Biochemist: The target is an M67 family metallopeptidase from a Chloroflexota bacterium.

Target sequence: MTFTVPGPVMDEINGHGEKSYPEEGAGLILGLSEGEHREARQVLPMPNHFDSHKRGRRYRLDPQEILQAEERAEQLGLEVIGVFHSHPDHPSAPSQTDLDWAVPWYVYLITSIEKGAASETRAWRMLEDHSRMVEEILEIKDGDG

Starting binder: MKTPREIALEAFIGALKSWRALARKMRRNGASEAEERREARLKPLIVESLTLLFQAIEAEEEARDR

Structure prediction before any mutation:
């Protein structure tokens, strides 16, 4: 699968991760899905509702806010196609919690924030049988349009 | 042999898939009363399954931390 992110959208993802540092920043990605290709159109950065003592190690989204985002996406003719979150001072790979929570329909963009600066983003997807997450192709594009 | 986390995740995936298919059909083709009632029932299931999923994940992490 290829996951395409316009440059300005990627800047928003990076910015939210940097502003959240040293805590994990998180949000939802709204876009289009066609076969083995997804295209991000906008992001909904979300507050990390996890206890303040643990926010540096994980994020938590509110279930009602997730439902509201799904409803909003449907009204816009878009889908919630992924989740983005940051790993302060850790690699852009899934944690055990990321694996436990992973939903096959979502692609997970994980951005490493190294000493407060966004470094690398990788895209991950849980297989339909929930056996493992695999890295997907991430393309960041400045499109003419 | 499924854990509470696995059960909650499967419930969430099922409810979300059902809701998305129904909501898309209703937006494209208009909604019957039966479809509106079914959609209204699916939304609480999505929230409830996510809540249980998050609780199960927290319980597992607390057991590991202690």

All structures and binding outcomes here are predicted, not measured. What does R5K+L50Y do to the binder?

Structural biologist: Predicted affinity decreases. In helix 1, K5 keeps arginine's salt bridge to target D100. In helix 2, Y50 still rests on target P63 and I66, adding W101 and a hydrogen bond to the L61 backbone. However, the binder's E58 loses its salt bridge to target R60. The ring may crowd its surroundings, though either substitution could be responsible.

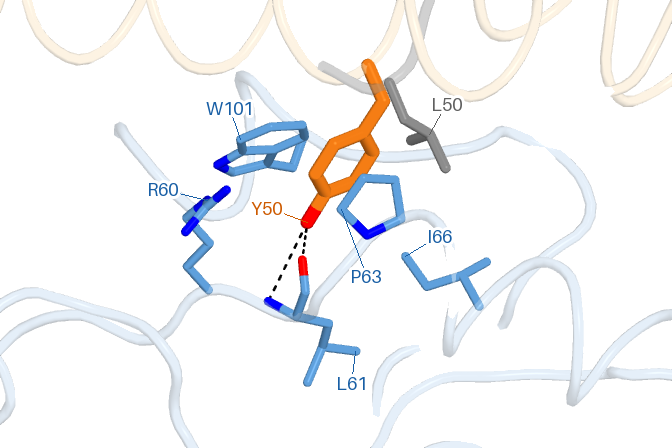
L50Y near target R60, L61, P63, I66 and W101, with the old side chain gray, the new one orange and target residues blue. Only one of the repeated predictions is pictured each time, with dashes for its possible hydrogen bonds; some don't hold up in repeat predictions, and the text doesn't count them.

Biochemist: What about R20V+E58I?

Structural biologist: Computed binding goes down sharply, and the binder docks differently. R20, in helix 1, pairs with target E70, hydrogen-bonds to the V80 backbone and lies against W105; E58, in helix 2, pairs with target R60. Neither greasy replacement holds a steady contact, so losing these polar links may free the binder to move.

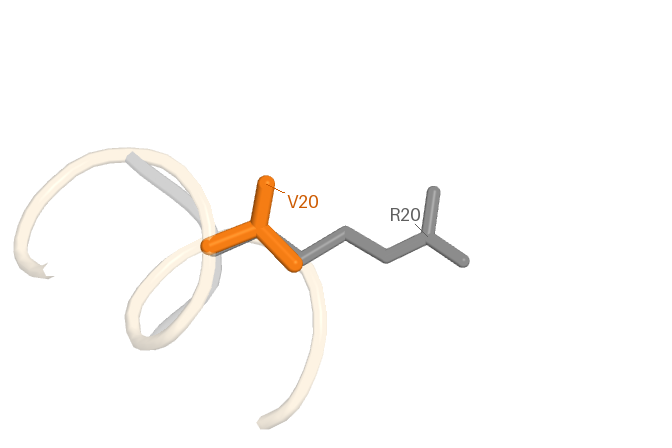
R20V, with the old binder overlaid on the new pose and no target residue close enough to draw.

Biochemist: And L50A+L53R, both in helix 2?

Structural biologist: Predicted affinity holds level. The small A50 keeps target P63 but gives up I66. R53 trades leucine's packing on target W101 for hydrogen bonds to the backbone of D100, W101 and A102, which may offset that loss. The starting design remains the baseline.

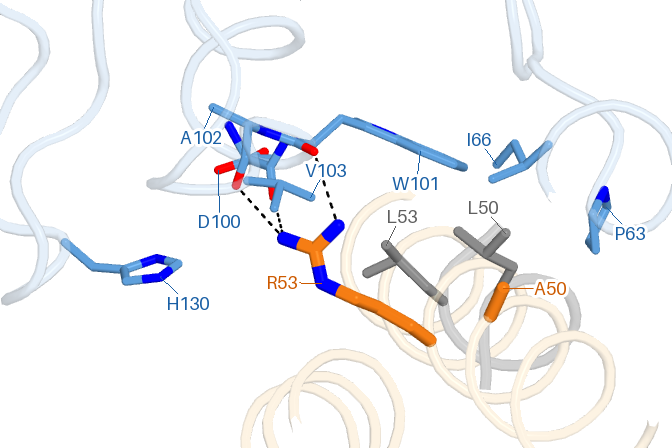
L50A+L53R beside target P63, I66, D100, W101, A102 and V103.

Biochemist: How does L9S+R27N fare?

Structural biologist: It is expected to be a weaker binder. Along helix 1, L9 leans on target H130, while R27 holds target E74 through a salt bridge and a backbone hydrogen bond. Their shorter replacements only graze the target, and either loss could matter.

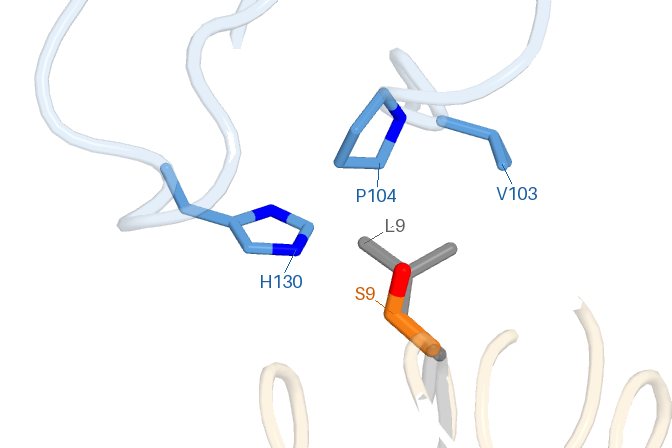
L9S near target V103, P104 and H130, with the old binder overlaid on the new pose.

Biochemist: What happens with R5Y+L16F in helix 1?

Structural biologist: Computed binding hardly moves. Y5 swaps the salt bridge with target D100 for a hydrogen bond to its backbone. F16 keeps leucine's contacts with target E70 and W105 and adds Y106. Both rings seem tolerated, but neither is carried forward.

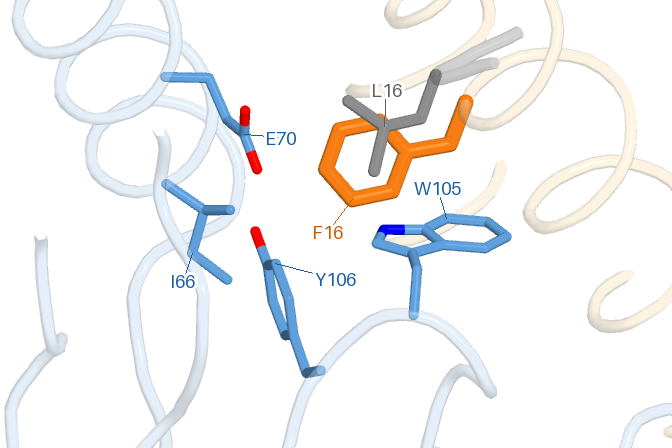
L16F among target I66, E70, W105 and Y106.

Biochemist: And L16W+K43R?

Structural biologist: Predicted affinity decreases steeply. W16 leaves target E70 and settles against I66, V103, W105 and Y106. In helix 2, R43 keeps lysine's salt bridge to target E71 but no longer packs against it. The binder's R20 also loses its bond to the target V80 backbone. Perhaps tryptophan's bulk disturbs its neighbours, although K43R could contribute.

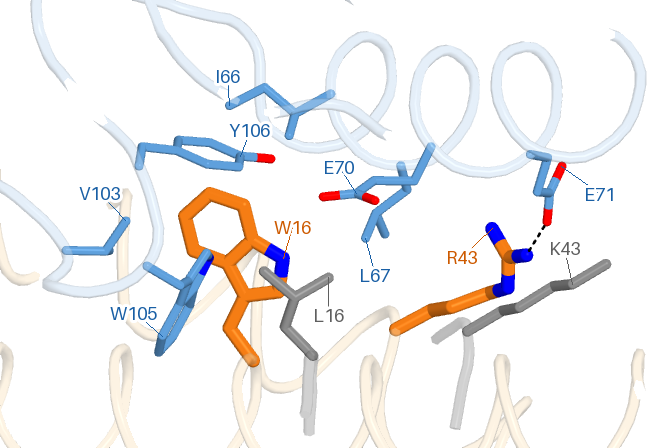
L16W+K43R with target I66, L67, E70, E71, V103, W105 and Y106.

Biochemist: What comes of I13W+I57V?

Structural biologist: Computed binding goes up, and this becomes the baseline. In helix 1, W13 lies against target W105, whereas isoleucine touches P104. In helix 2, V57 keeps target W101 and adds D100. The neighbours rearrange too: the binder's L9 gains target V103 and W105, while its L16 and K17 leave W105. Broad contact between two tryptophans is a plausible benefit, but the valine may share the credit.

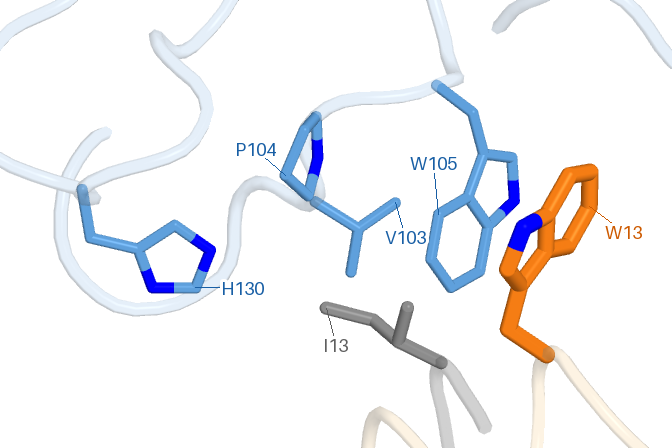
I13W near target V103, P104, W105 and H130.

Biochemist: From there, what does R5A+R64K do?

Structural biologist: Predicted affinity decreases. In this baseline, R5 hydrogen-bonds to the backbone of target D100, which alanine's methyl group cannot do. Near the end of helix 2, K64 preserves arginine's salt bridge to D100, so suspicion falls mainly on R5A.

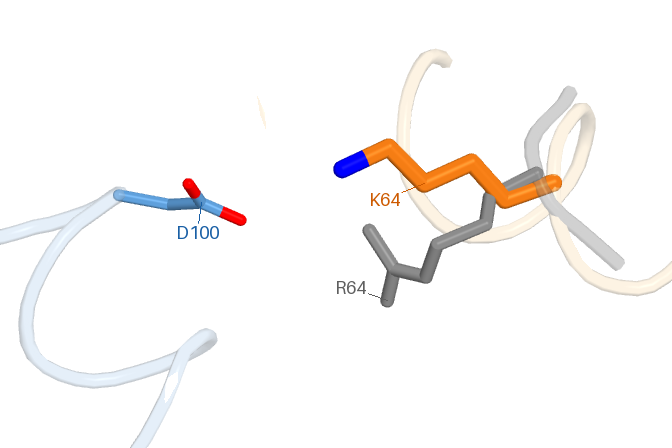
R64K beside target D100, with the old binder overlaid on the new pose.

Biochemist: How about R20E+E58D?

Structural biologist: This is expected to be a much weaker binder. R20 now bridges target E70 and E79 and bonds to the V80 backbone. Glutamate forfeits all of that and puts a negative charge beside E70. D58 keeps the salt bridge to target R60 and adds others to K54 and R58, so the charge reversal at 20 is the likelier cause.

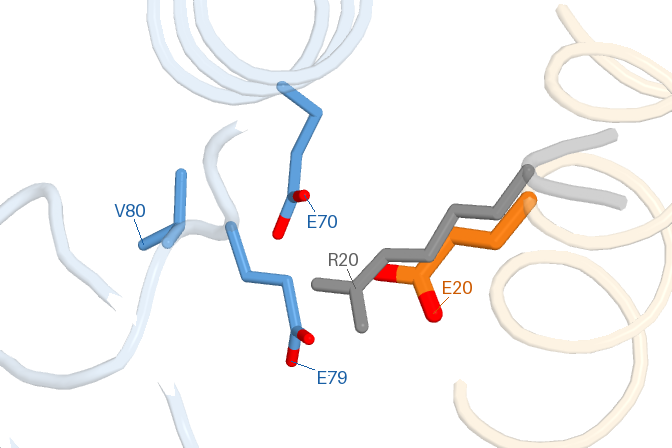
R20E with target E70, E79 and V80.

Biochemist: What is the result of F12W+L50I?

Structural biologist: Predicted affinity increases, making this the new baseline. In helix 1, F12 touches only target W105, whereas the larger W12 spans V103, W105 and Y106. I50 keeps leucine's contacts with target P63 and I66. Fuller coverage of the hydrophobic loop probably helps, though this step cannot separate the two substitutions.

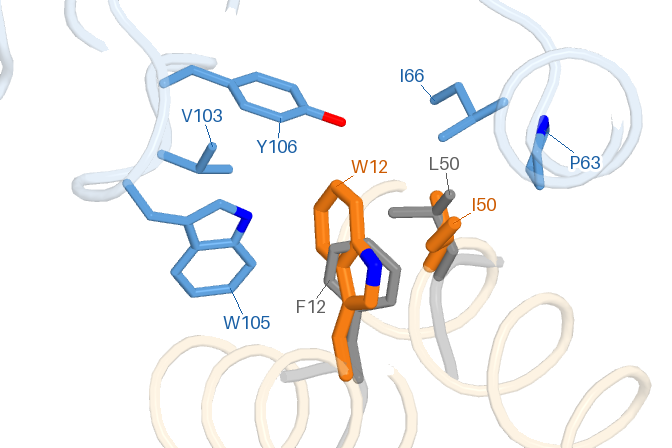
F12W+L50I with target P63, I66, V103, W105 and Y106.

Biochemist: And E58R+R64K?

Structural biologist: Computed binding is essentially unchanged. The binder's R58 gives up glutamate's salt bridge to target R60 and its packing on W101, and brings two positive charges together. K64 still pairs with target D100. The bridge from 58 thus looks dispensable, which points to position 20 in the earlier steps that change both.

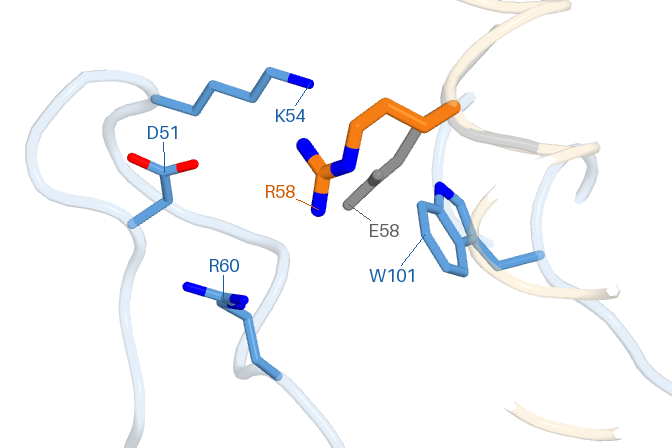
E58R near target D51, K54, R60 and W101.

Biochemist: What does R20Y+E61V give?

Structural biologist: Predicted affinity stays about the same. Y20 loses arginine's salt bridges, but hydrogen-bonds to target E70 and lies along E70, E74 and E79. A long hydrogen-bond donor may therefore suffice. In helix 2, V61 keeps only a contact with target D100, shedding glutamate's links to R55 and W101 but also its likely repulsion from D100.

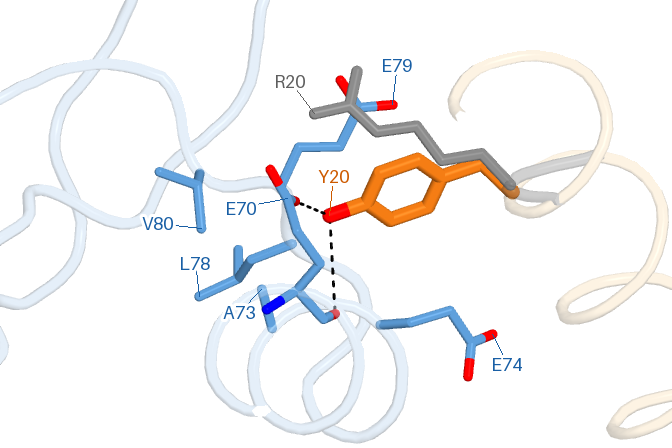
R20Y among target E70, A73, E74, L78, E79 and V80.

Biochemist: What about V47I+R64N in helix 2?

Structural biologist: It is expected to bind about as well as the baseline. I47 adds target P63 to valine's contacts with Q64 and L67. N64 loses the salt bridge to target D100 and finds no lasting partner. Either both effects are small or they cancel.

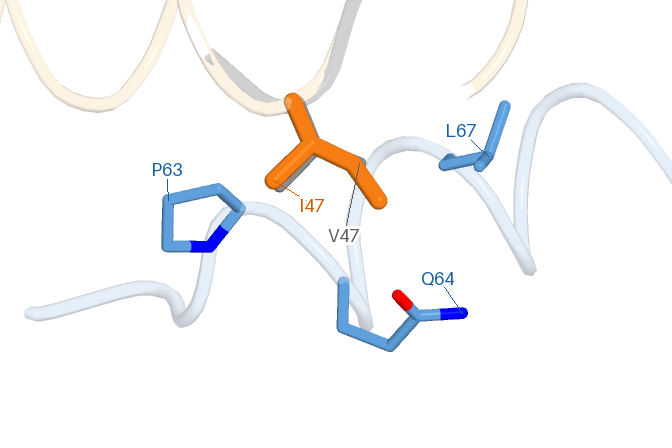
V47I against target P63, Q64 and L67.

Biochemist: And A23R+E61L?

Structural biologist: Computed binding stays level. In helix 1, R23 adds a salt bridge to alanine's contact with target E74, but the binder's R20 and R27 lose their backbone hydrogen bonds to the target, possibly offsetting it. L61 packs against target D100 and W101 without glutamate's polar links.

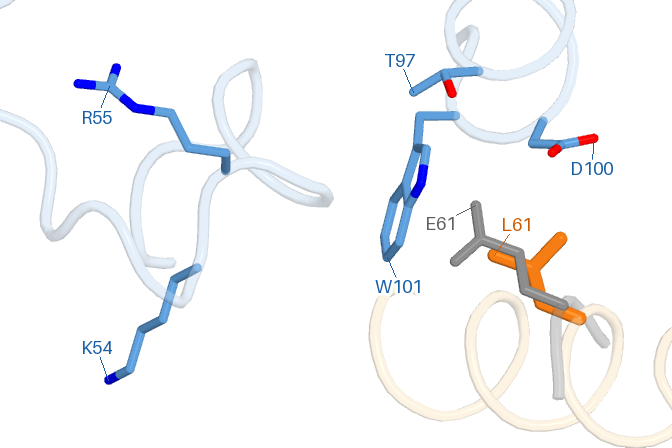
E61L near target K54, R55, T97, D100 and W101.

Biochemist: How does W13Y+E61A compare?

Structural biologist: There is no real change in predicted affinity. Y13 rests on target W105 as tryptophan does, so a smaller aromatic ring seems adequate. A61 only brushes target D100, suggesting that glutamate's contacts add little overall.

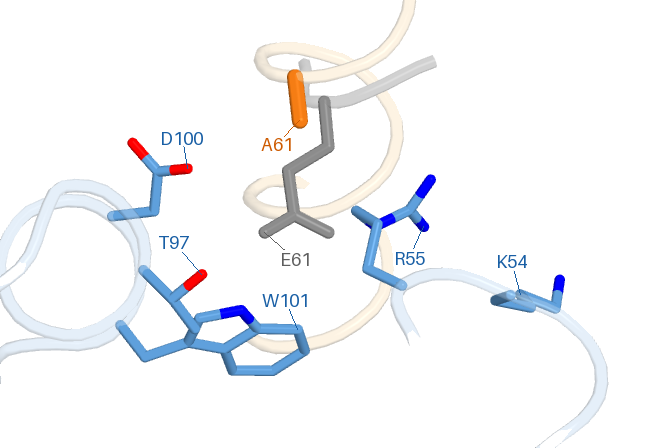
E61A near target K54, R55, T97, D100 and W101.

Biochemist: What happens with W12R+W13M?

Structural biologist: Computed binding goes down. R12 touches target W105 and hydrogen-bonds to Y106, but loses tryptophan's packing on V103 and Y106. M13 still meets W105. Flexible chains probably cover this hydrophobic loop less well than flat rings.

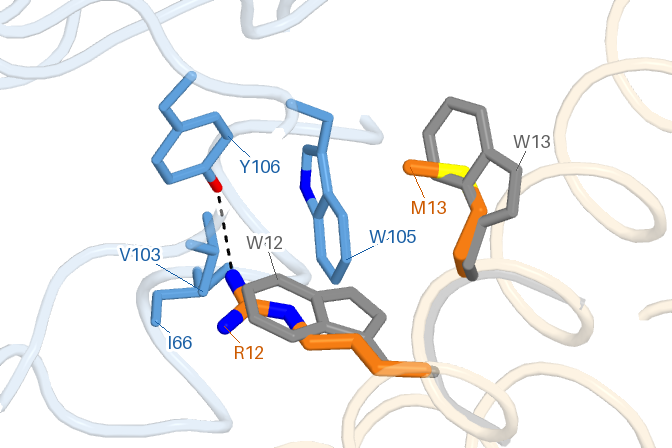
W12R+W13M with target I66, V103, W105 and Y106.

Biochemist: And W12L+W13L?

Structural biologist: That is expected to be a weaker binder. Both leucines touch target W105, but position 12 loses V103 and Y106, and the binder's L9 slips off target P104. Hydrophobicity alone appears insufficient, so size or ring shape probably matters at one or both positions.

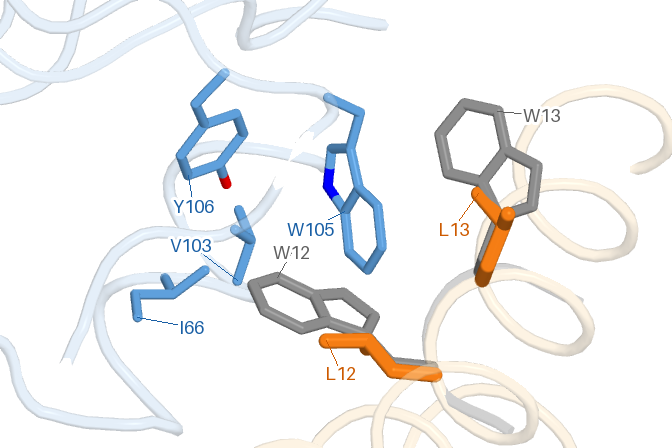
W12L+W13L with target I66, V103, W105 and Y106.

Biochemist: What does E58S+E61K do?

Structural biologist: Predicted affinity is much the same. S58 drops the salt bridge to target R60 and scarcely reaches W101. K61 pairs with target D100 in place of glutamate's partner R55, and still lies against W101. This stretch of helix 2 seems to accept either charge, and the baseline stands.

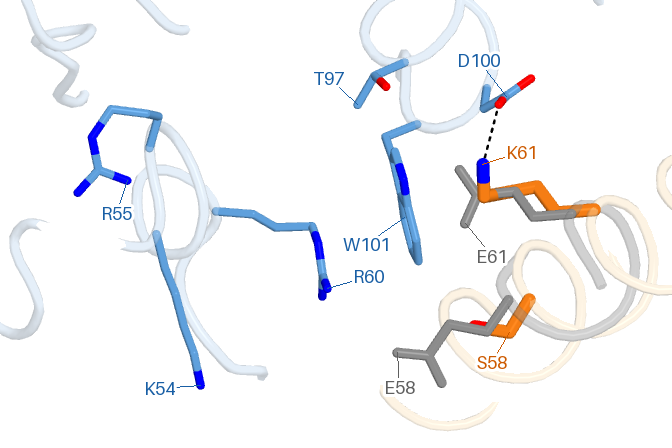
E58S+E61K near target K54, R55, R60, T97, D100 and W101.

Biochemist: And I46V+I50D in helix 2?

Structural biologist: Computed binding goes down, and the binder shifts on the target. V46 keeps isoleucine's contact with target L67. D50 retains target P63 but leaves I66, gaining W101 and a salt bridge to R60. Alanine also loses I66 with no net cost alongside L53R, so placing a charge on this nonpolar patch is the more plausible problem.

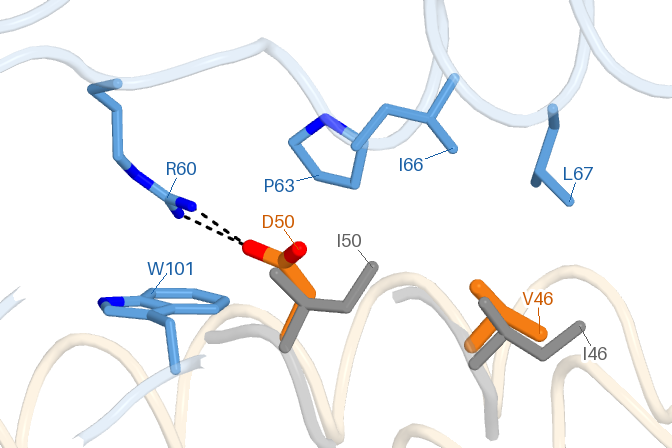
I46V+I50D with target R60, P63, I66, L67 and W101, the old binder overlaid on the new pose.

Biochemist: Which design is best overall?

Structural biologist: The one carrying F12W+I13W+L50I+I57V. It is expected to be a much stronger binder than the starting design, and its interface is modelled with confidence.

Final binder: MKTPREIALEAWWGALKSWRALARKMRRNGASEAEERREARLKPLIVESITLLFQAVEAEEEARDR

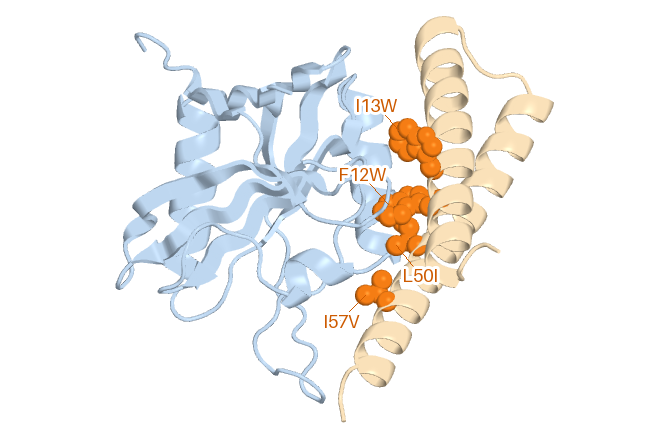
The whole final complex, with the target pale blue, the binder pale orange and side chains that differ from the start as orange spheres.

Biochemist: So what does this target want from a binder?

Structural biologist: The predictions favor aromatic coverage of the target loop from V103 to Y106, with tryptophan at binder position 12, tryptophan or tyrosine at 13, and leucine alongside at 9. Position 16 accepts leucine or phenylalanine. Toward target E70, E74 and E79, they favor a long hydrogen-bond donor at 20, arginine or tyrosine, with R24 and R27 supplying further salt bridges. Arginine or tyrosine at 5 can reach the backbone of target D100.

On helix 2, compact nonpolar residues at 46, 47 and 50 suit target P63, I66 and L67, while F54 and V57 cover target W101. Positions 58, 61 and 64 are permissive despite their salt bridges.

Because the substitutions come in pairs, individual blame remains an inference. Still, the predictions argue against valine or glutamate at 20, replacing both rings at 12 and 13 with nonaromatic side chains, alanine at 5, shortening 9 and 27 together, tryptophan at 16, and tyrosine or aspartate at 50.